The target was the GIY-YIG domain-containing protein from Candidatus Curtissbacteria bacterium RIFOXYA1_FULL_41_14.

Target sequence, possibly a single domain: MYHFYILRCSDNSFYCGMTTDIDKRLKEHNSNSSRGAKYLRGKTPVSIVYTEKYLDIKSAMNRELQVKKWTRAKKEALIKGELELLKKL

Starting nanobody binder, numbered sequentially along its chain: QVQLVESGGGLVQPGGSLRLSCAASGFTFSDYYFNWYRQVPGQGLEWVTSILLSGATYYADSVKGRFTVSRDNPKSTVSLQMNSLKPEDTGVYYCMAVGQSFPGNNHWGQGTQVTVSS

Folding the sequences together gives this model.
Amino acid sequence: MYHFYILRCSDNSFYCGMTTDIDKRLKEHNSNSSRGAKYLRGKTPVSIVYTEKYLDIKSAMNRELQVKKWTRAKKEALIKGELELLKKL
Amino acid sequence: QVQLVESGGGLVQPGGSLRLSCAASGFTFSDYYFNWYRQVPGQGLEWVTSILLSGATYYADSVKGRFTVSRDNPKSTVSLQMNSLKPEDTGVYYCMAVGQSFPGNNHWGQGTQVTVSS
């Protein structure tokens, strides 16, 4: 099982990623260890604000690549479940 | 029908305590991550704490050591124990549930007001 996820950072920015274990990955990000994403250094603690499950790794990877390029307005619409708004943006 | 209902807010003196509750219904509680956020007057939404599926907890630096989040899966309730409250903790506190479906299935409560003032 693979998870696409969005984090809200301490500076209120969003970070997109994927993992097989959200609990473990969030611990790595918030521990300020080298196991966490380098981009998130100085932006911790982070919180999980959106997840999607996928059976295969390619689907989760493609979703991460798609969403990480989106504007903040699109990411916020996705997080809020405002899918009609998302289509218009 | 999905509901998240926060309760337990109120007026308290600095150094006091409050216990917030978030009662959930209409979804499989144990499949959700939970966040507490607060809206502080004149500021944007601020993350306060998270509790994961495993029960692992994380806190904003501003509340660490003073606040404790917990979840009771059988009762479908998330609680936030707030001790040593400060005026800067004043705000509307929101419970937020993060689902794992596609499309994502997130839910917000209506908020509960916490006022810390002498």

All structures and binding effects here were computed, and only experiments could confirm them.

Trial 1 was N106I, in the binder's CDR3, and the predicted interface was much less stable. Asn106 had hydrogen-bonded to the backbone of target Val49 and Ile79, linking a strand and a helix. With isoleucine, the binder could not be placed reliably on the target. A hydrocarbon side chain cannot make those bonds, which probably explained the loss.

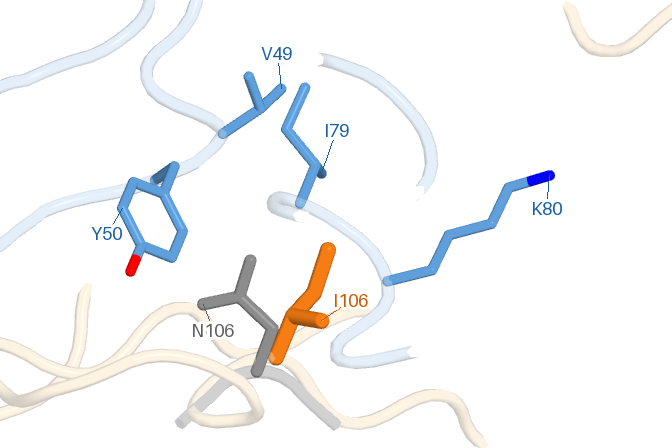
N106I near target Val49, Tyr50, Ile79 and Lys80, with the old side chain in gray, the new one in orange and target residues in blue. Each close-up shows one of several predicted models, with close polar atoms joined by dashes; a bond that most other predictions lack is treated as absent in the text.

Trial 2 introduced Y33S in CDR1, which sharply lowered predicted binding. Tyr33 had rested its ring against target Ile22 and Ile48 and hydrogen-bonded to target Asp23. The serine variant had no dependable bound model. Serine kept a hydroxyl, but presumably lacked both the reach to use it and the surface to cover the isoleucines.

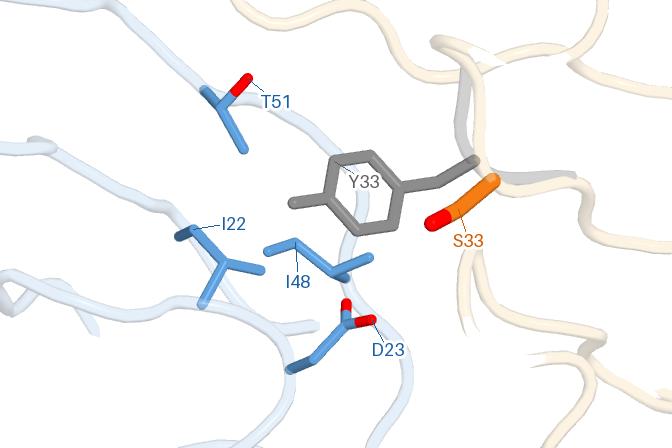
Y33S with target Ile22, Asp23, Ile48 and Thr51.

Given S101L in CDR3, the swap in trial 3, expected binding was diminished. Ser101 had only grazed target Thr51 and Glu52, and leucine grazed Thr51 alone. Such faint contacts did little to explain the result, though the added bulk may have suited the loop poorly.

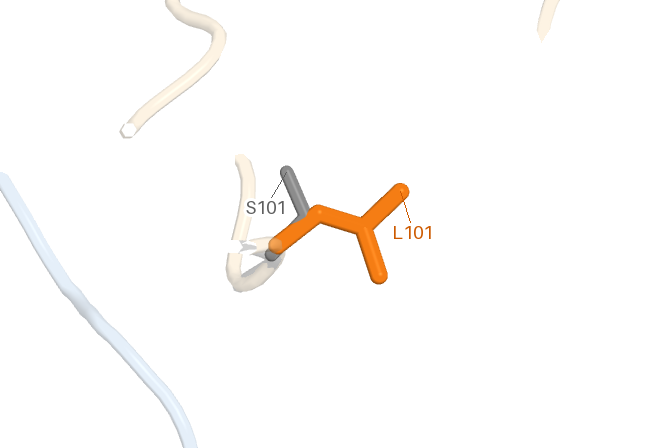
S101L, with no target residue near enough to be drawn.

In trial 4, the S50R variant, altered in CDR2, was predicted to perform far worse than the running best, still the starting design. Binder Ser50 had made only marginal contact with target Ser47, and arginine left the docking uncertain. A long, charged side chain may not have fitted where the small serine sat. Light contact did not mean that a position was free to change.

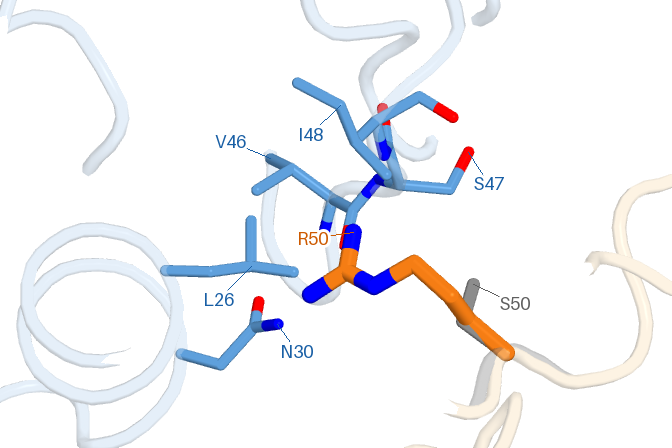
S50R laid onto the earlier design's pose, with target Leu26, Asn30, Val46, Ser47 and Ile48.

After L52M in CDR2, trial 5, the modelled interface was more stable. Leu52 had lain against Asp23 and Leu26 on a target helix. Methionine kept those contacts and also reached target Ile48 on a strand, while binder Tyr33 gained contact with target Thr51. The longer, unbranched and flexible side chain probably filled the nonpolar space between helix and strand more fully. This variant became the running best.

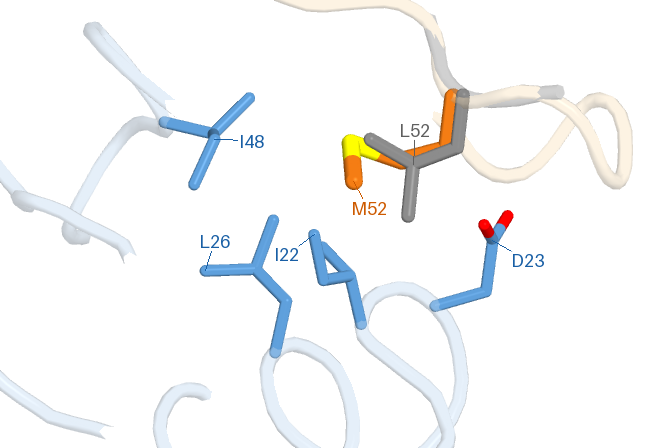
L52M with target Ile22, Asp23, Leu26 and Ile48.

Introducing L53K in CDR2 in trial 6 greatly lowered predicted binding. Leu53 had hydrogen-bonded through its backbone to target Asp23, whereas lysine only brushed that residue and formed no salt bridge. Binder Ser54 lost its packing against Asp23, and binder Tyr33 its contact with target Thr51. A hydrogen bond gained from Tyr33 to Asp23, and contact between binder Phe102 and target Tyr54, did not compensate. Since lysine has the same backbone atoms, leucine's side chain may have been holding the loop in position.

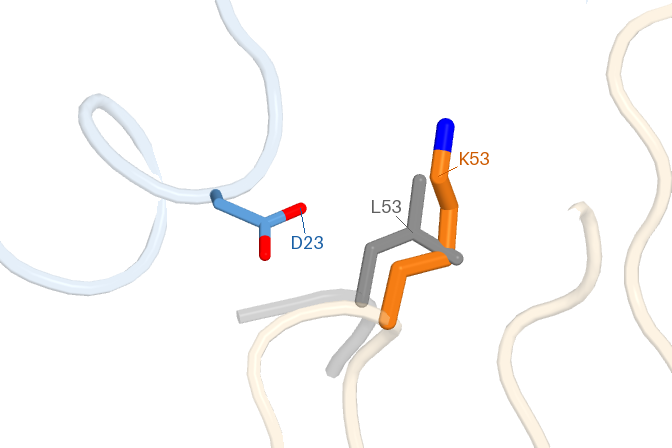
L53K with target Asp23.

With V98L in CDR3, trial 7, expected binding was greatly diminished. Val98 had nestled against Val49 and Tyr50 on a target strand, and the leucine variant gave no trustworthy complex. Both side chains are hydrophobic, so the likely problem was shape: leucine is longer and branches farther from the backbone.

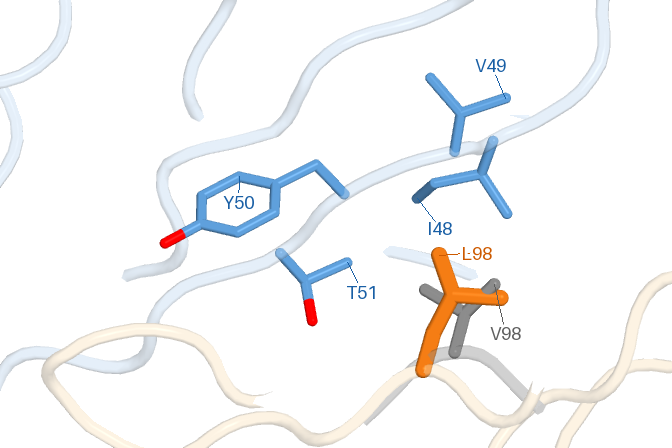
V98L with target Ile48, Val49, Tyr50 and Thr51.

The L53H variant of trial 8 performed far worse than the running best in the prediction. Like lysine, histidine gave up the backbone hydrogen bond to target Asp23, and binder Ser54 again stopped packing against that residue. Binder Tyr37 and Met96 picked up contacts with target Arg8 and Val49, respectively, but these apparently could not offset the loosening of CDR2.

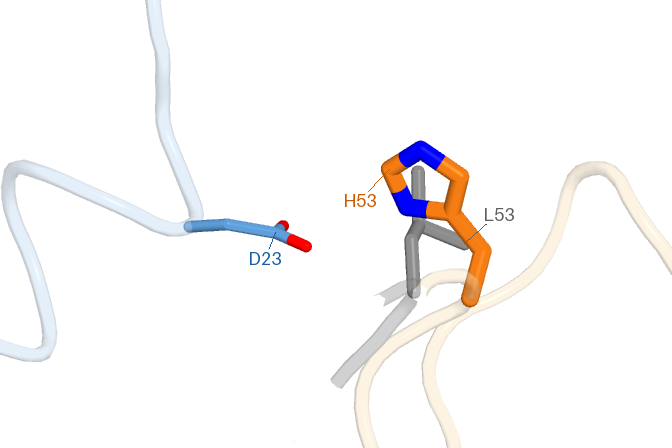
L53H with target Asp23.

Trial 9 made the CDR2 swap Y58Q, and the computed interface was much less stable. Tyr58 had covered Leu26 and Asn30 on the target helix, while glutamine retained only Asn30. Binder Tyr33, Met52 and Ser54 also lost packing against target Thr51, Ile48 and Asp23, respectively, although binder Met96 gained contact with target Val49. The broad aromatic ring probably both shielded Leu26 and steadied the surrounding interface.

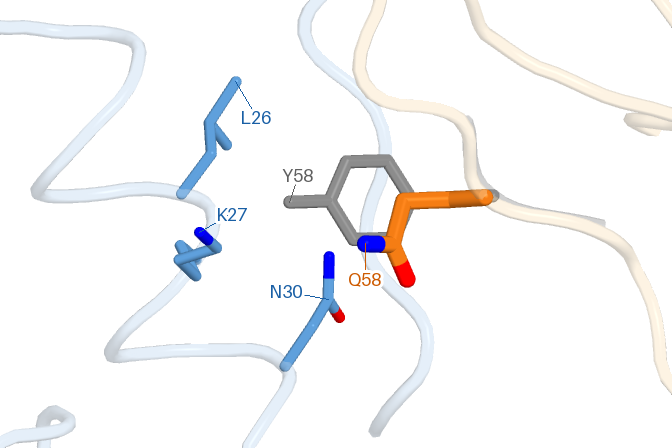
Y58Q with target Leu26, Lys27 and Asn30.

Introducing L53N in trial 10 lowered predicted binding by a wide margin. The backbone hydrogen bond to target Asp23 vanished, as did binder Ser54's backbone bond and packing with it. Binder Met52 lost touch with target Ile48, and the gains at binder Tyr37 and Met96 seen with histidine recurred. Lysine, histidine and asparagine differ in shape but are all more polar than leucine, suggesting that a hydrophobic side chain here helped present the loop to Asp23.

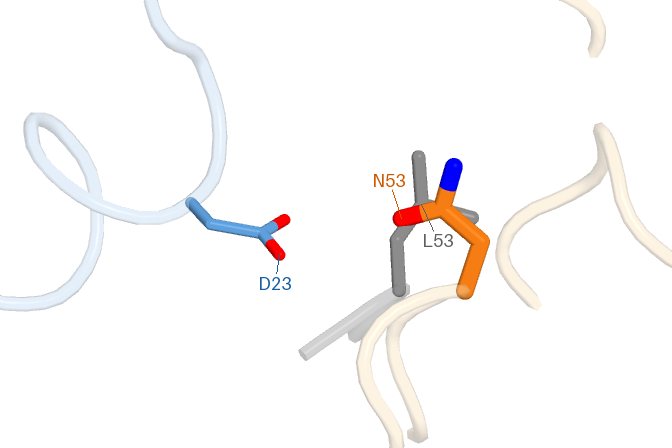
L53N with target Asp23.

Given S54K in CDR2, trial 11, expected binding improved. Binder Ser54 had packed against target Asp23 and hydrogen-bonded to it through both backbone and side chain. Lysine gave up the side-chain bond, kept the rest and formed a salt bridge with Asp21 in a target loop. Binder Tyr33 also regained its hydrogen bond to Asp23. A long, positive side chain seemed well matched to this acidic patch, and S54K joined L52M in the running best.

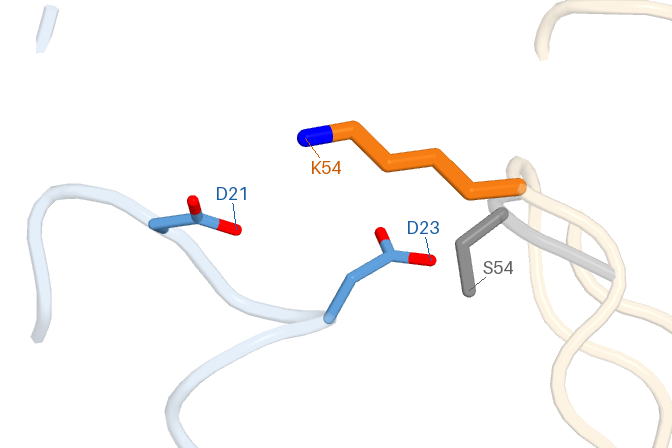
S54K with target Asp21 and Asp23.

In trial 12, the F102R variant, altered in CDR3, was predicted to perform better than the running best. Phe102 had leaned on target Glu52. Arginine kept that contact, added packing against target Tyr54 and hydrogen-bonded to the backbone of target Lys53. Its length and hydrogen-bond donors probably suited this strand better than a nonpolar ring did. The nearby glutamate may also have favored a positive charge, though no salt bridge appeared. F102R was carried forward with L52M and S54K.

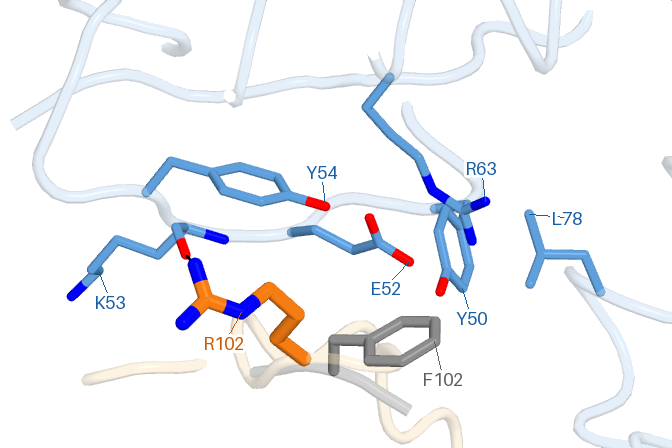
F102R with target Tyr50, Glu52, Lys53, Tyr54, Arg63 and Leu78.

The modelled interface after S101T, trial 13, was less stable. Serine and threonine both skimmed target Thr51, Glu52 and Lys53, so the contacts offered no explanation. As with leucine, a larger, branched side chain may have been awkward for CDR3 itself.

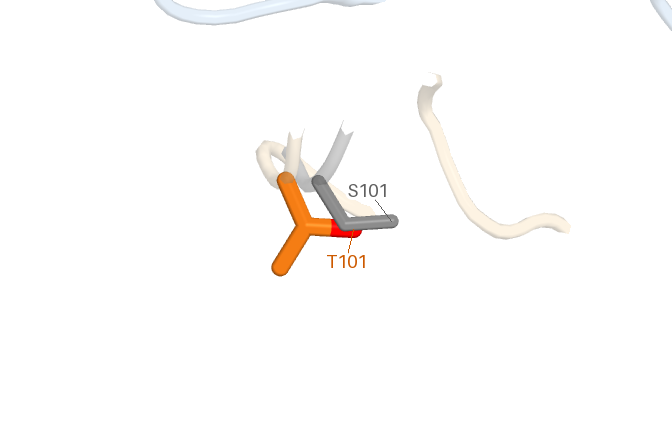
S101T, with no target residue within drawing range.

Introducing P103E in CDR3 in trial 14 lowered predicted binding. Pro103 had rested on target Leu83. Glutamate kept that contact and added packing with target Leu78, a backbone hydrogen bond to target Tyr50 and a salt bridge with target Arg63. These gains did not account for the outcome. Proline's rigidity may have helped shape the loop, or placing a charge beside leucines may have cost more than the new bonds returned.

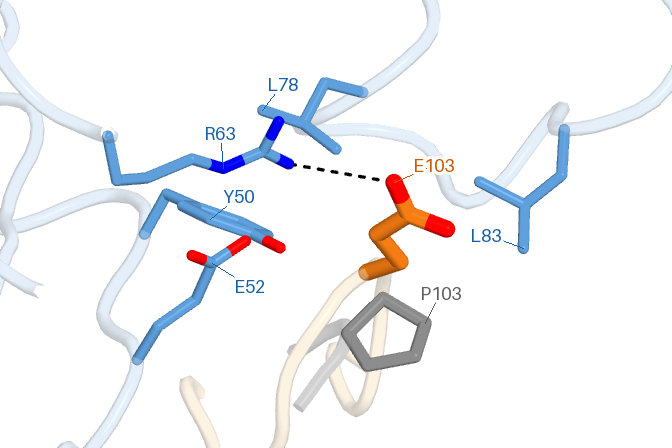
P103E with target Tyr50, Glu52, Arg63, Leu78 and Leu83.

With S101A in trial 15, expected binding was essentially unaltered. Alanine still grazed target Thr51 and Glu52, though no longer Lys53. Binder Tyr33 gained contact with Thr51, and binder Gln100 a hydrogen bond to target His3. Taken with the leucine and threonine results, this suggested that small size mattered more here than the hydroxyl. The running best kept its serine.

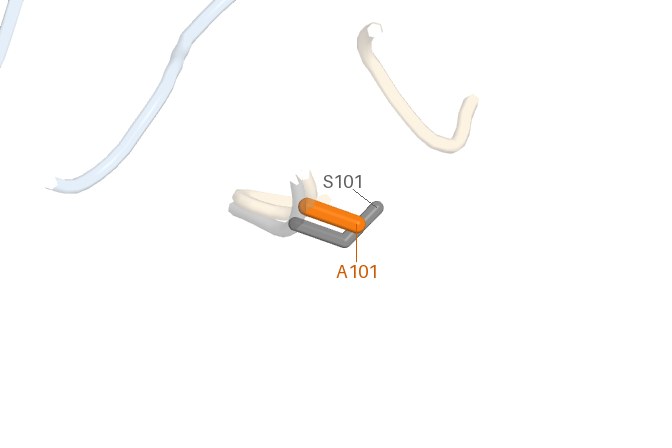
S101A, with no target residue close enough to appear.

In trial 16, the G99R variant, altered in CDR3, was predicted to perform far worse than the running best. Gly99 had only lightly touched target Thr51, and with arginine no convincing bound arrangement emerged. Glycine takes up little room and permits backbone angles that other residues resist, and the loop may have needed either property to lie along the target strand.

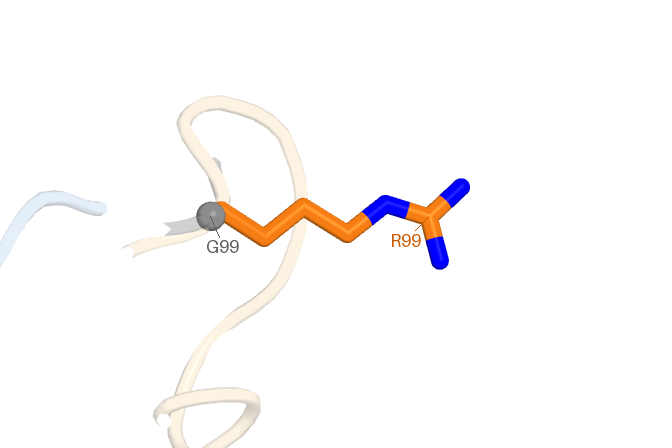
G99R, with no target residue near enough to be shown.

The best design overall carried L52M, S54K and F102R. It was predicted to bind far better than the starting nanobody, and its interface was modelled with confidence.

Final sequence: QVQLVESGGGLVQPGGSLRLSCAASGFTFSDYYFNWYRQVPGQGLEWVTSIMLKGATYYADSVKGRFTVSRDNPKSTVSLQMNSLKPEDTGVYYCMAVGQSRPGNNHWGQGTQVTVSS

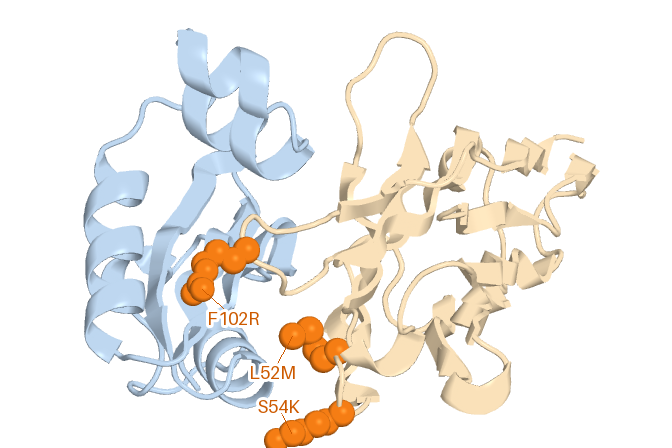
The final complex, with the target in pale blue, the binder in pale orange and the side chains changed by L52M, S54K and F102R as orange spheres.

Overall, the predictions favored a binder that gripped both the target helix running from Ile22 to Asn30 and the strand residues from Ser47 to Tyr54. On the helix side, they favored tyrosines at binder positions 33 and 58, a flexible hydrophobic methionine at 52 reaching between target Leu26 and Ile48, and a lysine at 54 pairing with target Asp21. Leucine at binder position 53 appeared to keep the CDR2 backbone bonded to target Asp23.

Along the strand, the predictions favored a compact valine at binder position 98, proline at 103, and arginine at 102 and asparagine at 106 to bond with the target backbone. Binder Asn35, Trp47, Gln100 and Gly104 also contributed contacts, but were never varied. The swaps to avoid, on these predictions, were those that added bulk at binder positions 50, 98, 99 or 101, put a polar side chain at 53, removed the aromatic ring at 33 or 58, traded the proline at 103 for an acid, or took away the hydrogen-bonding amide at 106.